# Designing a minibinder for a spider gag domain protein

The target is a retrotransposon gag domain-containing protein from Araneoidea spiders. Its largely helical site offers a 68-residue binder aromatic and aliphatic surfaces bordered by charged side chains. All structures and outcomes here come from computation, not measurement.

Target sequence: MDSNLPTIPPFETGASPEEAWRHWRQDFEDYVEALRYGKEPEKTKTALFRHVCGDELQKQFRSFGLKPEGTLQQILDEFDNFFKDYQNEIYVSFKFLEMKQSREDKFSDYYSRLKSAVTEFNYGNLSDRVICDKIVQGLLDKPLQERLIRETARKAKALQVVVSYCKAAEHSKRTSPGNEW

Starting binder: MTIDEIIELQRGYFKSEEDYRQFERLFRKVIRKGLPPGAAGYLLSKILTLKENGFSMDEIEEIIEEMM

Predicted structure:
Amino acid sequence: MDSNLPTIPPFETGASPEEAWRHWRQDFEDYVEALRYGKEPEKTKTALFRHVCGDELQKQFRSFGLKPEGTLQQILDEFDNFFKDYQNEIYVSFKFLEMKQSREDKFSDYYSRLKSAVTEFNYGNLSDRVICDKIVQGLLDKPLQERLIRETARKAKALQVVVSYCKAAEHSKRTSPGNEW
Amino acid sequence: MTIDEIIELQRGYFKSEEDYRQFERLFRKVIRKGLPPGAAGYLLSKILTLKENGFSMDEIEEIIEEMM
């Protein structure tokens, strides 16, 4: 009789999201087996999942773009893919953000490349900060970069202010007495 | 690549074990927030950039926590 079976704890992401998901998924599947829910309609099984999975997974579930007639297995597969890719996407995003202005890059070309690239990732509410910080982080002009990092560490500057500053600094270097190139 | 591996790769940014452990705790806190992975990658990049530019781990932690 499954009505007296203690419910499982909700999912908590923890320090290793993919491992936490695999463990919780196994616990959930064991719970479904213990309840003998194998013959229940899919709507009943998916409702059980949504009821027990907790706030973190409920938020993510909503973002998957629901299919009204979806199965429990389809939901579990979506989460498998999400957590399988999660850590890779962090690393890919981090490595992509190491993009730097090269000696052959005019600032405008570097900026154009960076704007295009930023649209490929979901930064949530941080998108404006990302563009500004990444422009500065990858600058070739190290003295300017160091100054801007300190000026923008806590508060972003308006993007066009940062862009104008970088363009002006590039023009000034091309006309300076030390420009022997 | 796992979160643990990502964290270990950054060991060279930190001269002391204390700073590295503070970094680890901070980045695991970022992960626990459940942010989009792009945002988590950005915050990792920002932590390391600030560290390279002489910010203390206490200052970095304060800055990053305000962004989450």
């Amino acid at each position: 009789m499954d009505s007296n079976l203690p419910t499982i704890p909700p999912f908590e992401t923890g320090a290793s999201p993919e491992e936490a998901w695999r463990h919780w998924r196994q616990d959930f599947e064991d719970y479904v087996e213990a309840l003998r829910y194998g013959k229940e309609p899919e709507k009943t099984k998916t409702a059980l999942f949504r009821h027990v999975c907790g706030d973190e997974l409920q938020k993510q579930f909503r973002s998957f773009g629901l299919k009204p007639e979806g199965t429990l297995q389809q939901i579990l597969d979506e989460f498998d893919n999400f957590f399988k890719d999660y850590q890779n996407e962090i690393y890919v995003s981090f490595k992509f953000l190491e993009m730097k202005q090269s000696r052959e890059d005019k600032f405008s070309d570097y900026y154009s490349r960076l704007k295009s690239a930023v649209t490929e990732f979901n930064y949530g509410n941080l998108s404006d900060r990302v563009i500004c910080d990444k422009i500065v982080q990858g600058l070739l002009d190290k003295p300017l970069q160091e100054r801007l990092i300190r000026e923008t560490a806590r508060k972003a500057k308006a993007l066009q202010v940062v862009v104008s500053y970088c363009k002006a600094a590039e023009h000034s270097k091309r006309t300076s007495p030390g420009n022997e190139w | 690549m796992t979160i643990d591996e990502i964290i270990e790769l950054q060991r060279g940014y930190f001269k002391s074990e204390e700073d590295y452990r503070q970094f680890e705790r901070l980045f695991r806190k970022v992960i626990r927030k459940g942010l989009p992975p792009g945002a988590a990658g950005y915050l990792l990049s920002k932590i390391l950039t600030l560290k390279e530019n002489g910010f203390s781990m206490d200052e970095i932690e304060e800055i990053i926590e305000e962004m989450m």

Each variant mutates the template, meaning the best binder so far.

## Around the central contact helix

Problem: Binder Gln10 rests against target Phe94. What does Q10I do?

Solution: It is expected to make little difference, and the template stays. Ile10 has no stable target contact, so the original one seems dispensable.

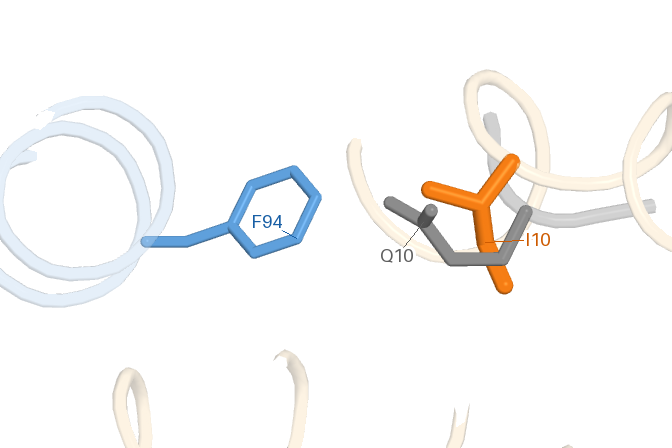
Q10I near target Phe94, with the old side chain gray, the new one orange and target residues blue. Throughout, dashed lines are the polar contacts of just the one model drawn; the description keeps to bonds found in a majority of the models.

Problem: Binder Glu52 has no lasting contact with the target. Does E52K matter?

Solution: This mutation is expected to help and enters the template. Lys52 makes no lasting contact either, and small shifts elsewhere do not explain the gain.

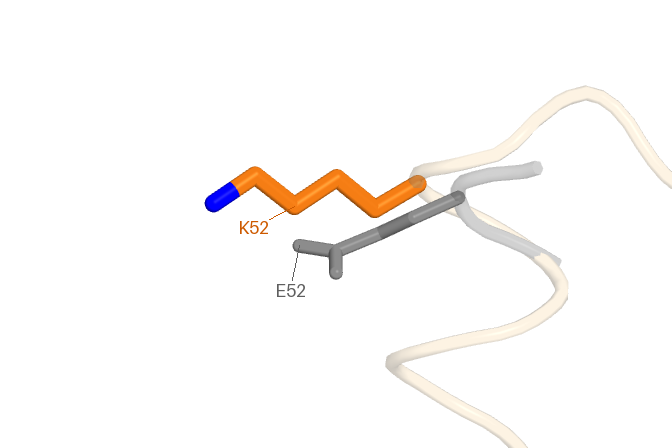
E52K, with no target residue near enough to draw.

Problem: Binder Thr2 grazes target Gln87, and Pro36 lies against target Asn122. How do T2Q and P36S fare?

Solution: The pair is expected to hurt. Ser36 adds a hydrogen bond to the Asn122 backbone, but binder Ile3 loses its backbone bond to Gln87. Proline's rigidity may matter, though neither mutation is tested alone.

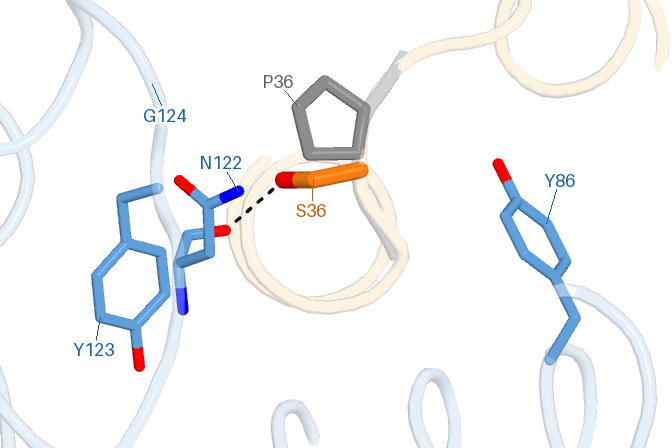
P36S beside target Tyr86, Asn122, Tyr123 and Gly124.

Problem: Binder Ala39 sits on target Tyr123. What follows from A39K?

Solution: Lysine is expected to hurt. It meets target Leu126 instead, while binder Leu43 loses contact with that residue. A long, charged chain probably crowds this nonpolar spot.

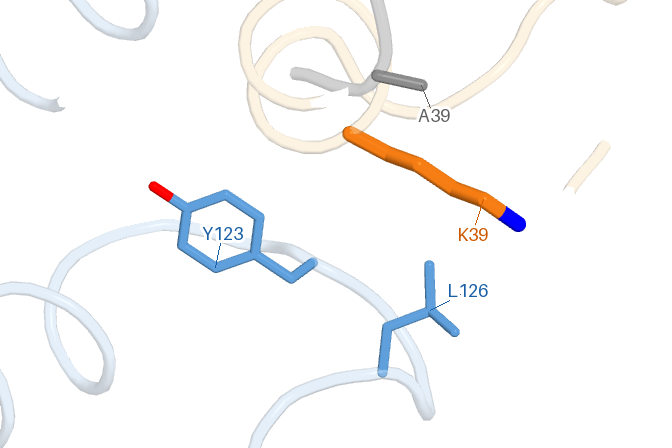
A39K with target Tyr123 and Leu126.

Problem: Binder Gln10 and Leu44 both touch target Phe94. What about Q10L with L44Y?

Solution: Together they are expected to hurt badly. Leu10 loses the contact, while Tyr44 keeps it. Since Q10I loses it harmlessly, the bulkier tyrosine is the likelier, though unproven, cause.

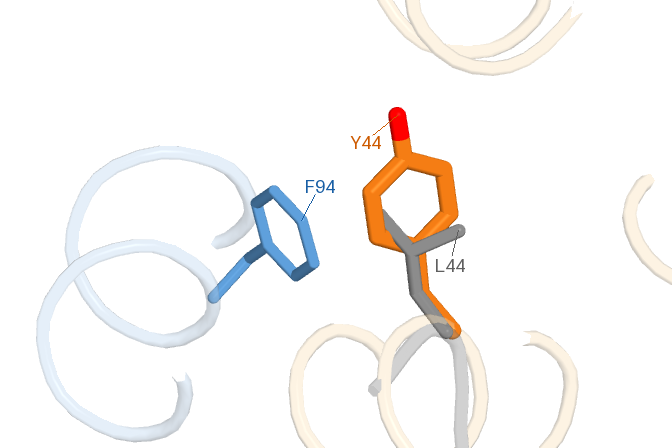
L44Y against target Phe94.

## The interface rim

Problem: Binder Met1 and Leu9 lean on target Tyr91. How does the design respond to M1Q and L9R?

Solution: These mutations are expected to hurt greatly. Gln1 still touches Tyr91, but Arg9 does not. Nearby target Lys95 may repel the arginine, although the two effects cannot be separated.

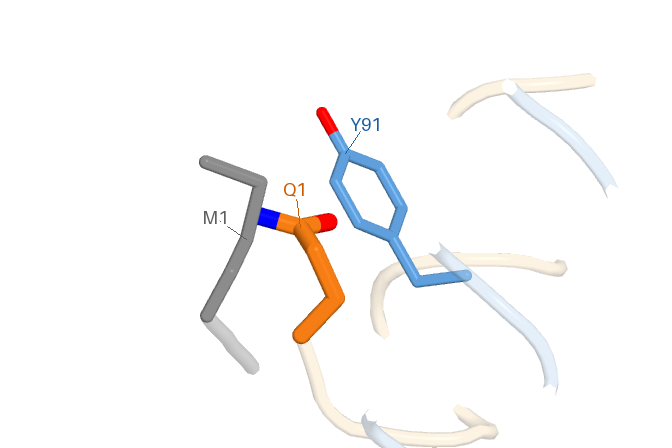
M1Q beside target Tyr91.

Problem: Binder Asn53 touches target Ile149 and bonds through its backbone to target Arg150. What does N53H change?

Solution: Histidine is expected to hurt. It keeps both interactions and adds a hydrogen bond to target Glu146, so its contacts leave the decline unexplained.

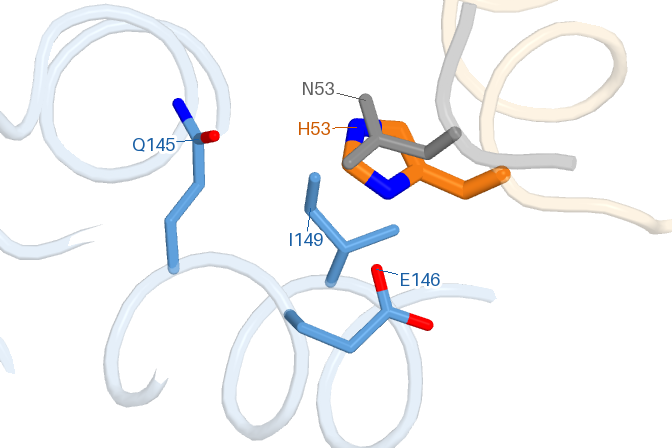
N53H near target Gln145, Glu146 and Ile149.

## The core and neighboring loop

Problem: Binder Gly34 brushes target Thr13 and Tyr86, while Ser45 touches target Phe94 and Leu97. What do G34V and S45W bring?

Solution: They are expected to help, and both join the template. Val34 forms a backbone hydrogen bond to Tyr86. Trp45 keeps serine's contacts, extends to target Glu98, Asp133 and Gln137, and hydrogen-bonds to the Leu97 backbone. Its broad ring plausibly fills vacant space, though either mutation could contribute.

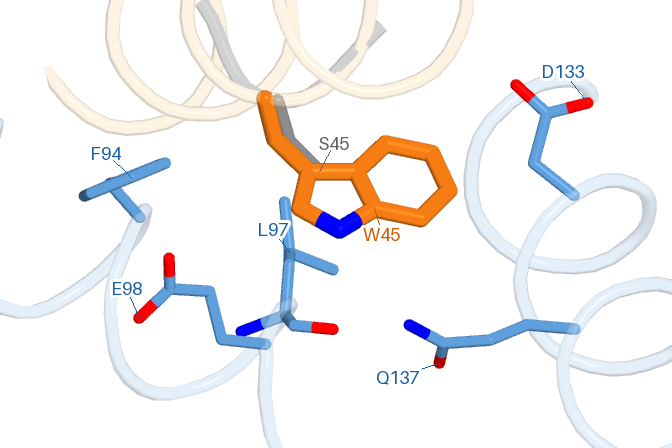
S45W among target Phe94, Leu97, Glu98, Asp133 and Gln137.

Problem: Binder Ile3 contacts target Gln87, including through a backbone hydrogen bond, and Ala40 touches target Ile90. How do I3D and A40L compare?

Solution: The combination is expected to hurt severely. Asp3 forms a salt bridge with target Arg22 but approaches the like-charged Glu18, and Leu40 reaches target Tyr86. Repulsion or crowding could be responsible for the loss.

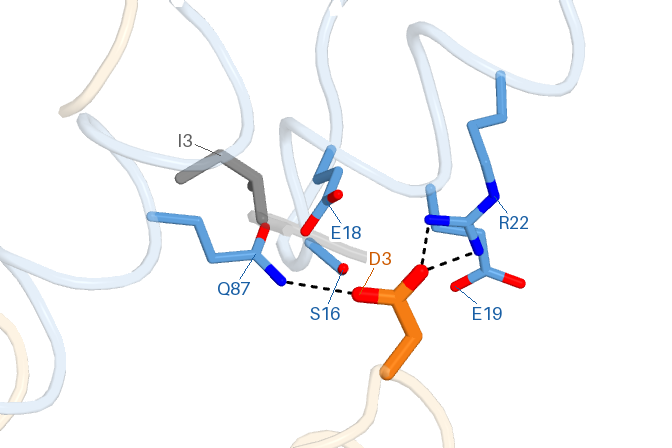
I3D near target Glu18, Glu19, Arg22 and Gln87, with the old binder laid onto the new pose.

Problem: Binder Pro37 nestles among target Phe82, Tyr86, Glu89 and Ile90. What is the effect of P37L?

Solution: Leucine is expected to hurt considerably. It loses the Ile90 contact, suggesting that proline's compact ring fits better and may also steady the start of the binder's third helix.

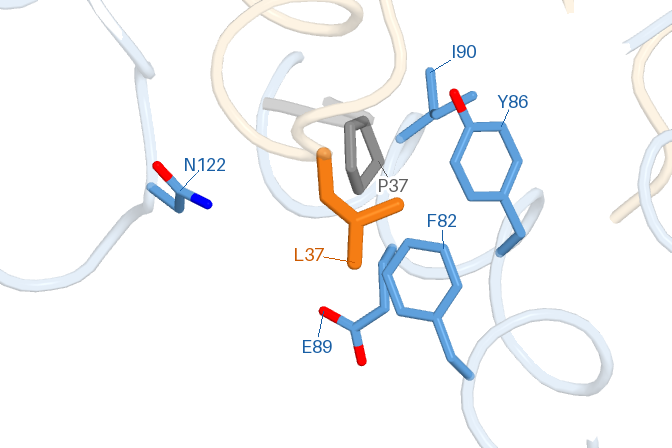
P37L among target Phe82, Tyr86, Glu89, Ile90 and Asn122.

Problem: Binder Tyr42 lies among target Leu97, Tyr123, Leu126, Arg129 and Val130 and hydrogen-bonds to target Asp133. Binder Glu66 pairs with target Arg154. What happens with Y42R and E66D?

Solution: These are expected to hurt sharply, and no reliable binding arrangement emerges. Arginine probably suits the largely nonpolar pocket poorly, though the shorter Asp66 may share the blame.

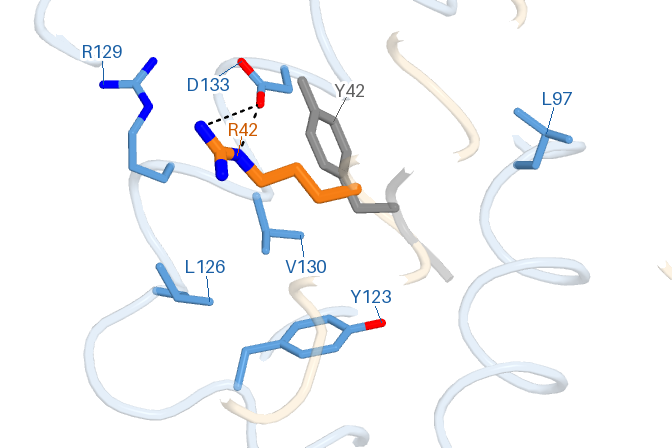
Y42R with target Leu97, Tyr123, Leu126, Arg129, Val130 and Asp133.

## The aromatic patches and their borders

Problem: Binder Leu9 touches target Tyr91, while Val30 has no consistent target contact. What comes of L9E and V30I?

Solution: The pair is expected to help and becomes part of the template. Glu9 keeps the Tyr91 contact, hydrogen-bonds to it and forms a salt bridge with target Lys95. Charge complementarity would fit both this result and L9R. Ile30 stays off the target but could act indirectly, as binder Val34 now reaches target Phe11 and Glu56.

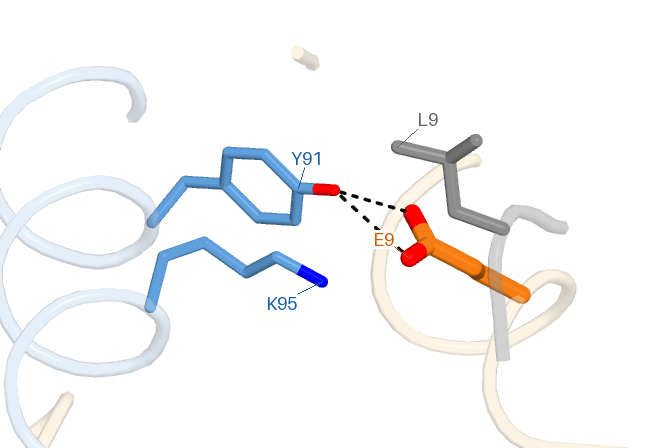
L9E with target Tyr91 and Lys95.

Problem: Binder Tyr42 occupies the pocket by target Leu97, and Leu44 touches target Phe94. How do Y42Q and L44K perform?

Solution: They are expected to hurt heavily, leaving no dependable model of the complex. Both put polar chains against nonpolar surfaces, a likely cost that cannot be assigned to either alone.

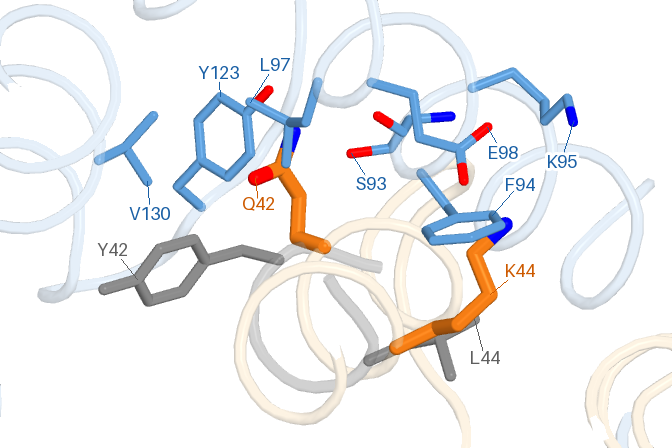
Y42Q and L44K near target Phe94, Leu97, Tyr123 and Val130, with the variant laid onto the earlier design's pose.

Problem: Binder Val34 contacts target Phe11, Glu56, Phe82 and Phe83, while Trp45 stretches from target Phe94 to Gln137. What do V34Q and W45F do?

Solution: This variant is expected to hurt. Gln34 trades the aromatic contacts for hydrogen bonds to target Thr13 and Glu56. Phe45 loses target Asp133, Lys134 and the bond to the Leu97 backbone. Reduced burial at either position could explain the result.

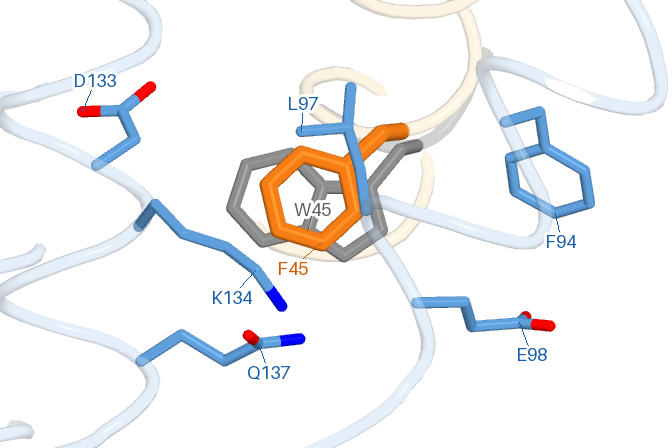
W45F among target Phe94, Leu97, Glu98, Asp133, Lys134 and Gln137.

Problem: With binder Val34 against the same target phenylalanines, what does V34N do alone?

Solution: Asparagine is expected to hurt. It only skims target Glu56 and Tyr86, and binder Lys33 loses its salt bridge to Glu56. As with glutamine, a polar group seems ill suited to this patch.

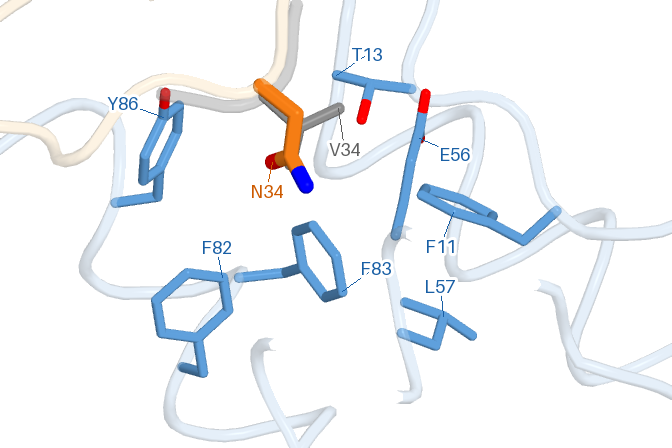
V34N near target Phe11, Glu56, Phe82, Phe83 and Tyr86.

Problem: Binder Leu43 meets target Leu126. How does L43F fare?

Solution: The ring is expected to hurt. Phe43 retains Leu126, but binder Lys33 and Val34 lose their contacts with target Glu56. The extra bulk may shift that neighboring segment.

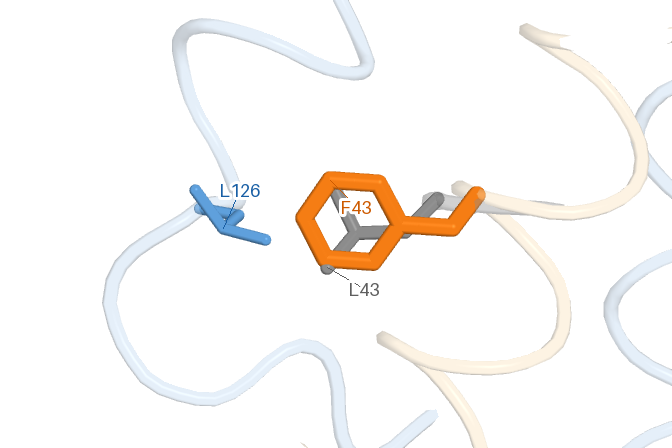
L43F beside target Leu126.

## The whole interface

The best design carries L9E, V30I, G34V, S45W and E52K, and is predicted to bind far better than the start.

Final binder: MTIDEIIEEQRGYFKSEEDYRQFERLFRKIIRKVLPPGAAGYLLWKILTLKKNGFSMDEIEEIIEEMM

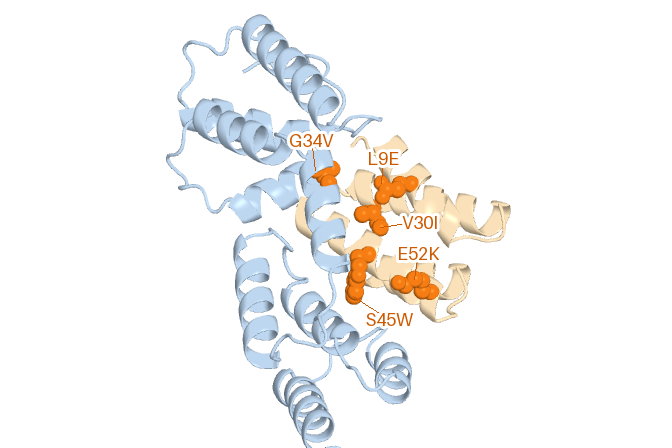
The final complex, with the target pale blue, the binder pale orange and side chains differing from the start as orange spheres.

The predictions favor an interface built on the binder's third helix: compact Pro37 by target Tyr86 and Ile90, small Ala39 on target Tyr123, and leucines at 43 and 44 against target Leu126 and Phe94. Large aromatics that also hydrogen-bond, Tyr42 and Trp45, suit the surface between target Leu97 and Asp133. At the edges, the preferred designs have nonpolar Val34 against the target's phenylalanines and acidic Glu9 near target Lys95, and they keep Lys52 for unclear reasons.

The predictions discourage polar replacements at binder positions 34, 42 and 44, added bulk at 37, 39 and 43, and positive charge at 9, though the evidence at 9, 42 and 44 comes from paired mutations. An extra hydrogen bond alone does not ensure a better predicted interface.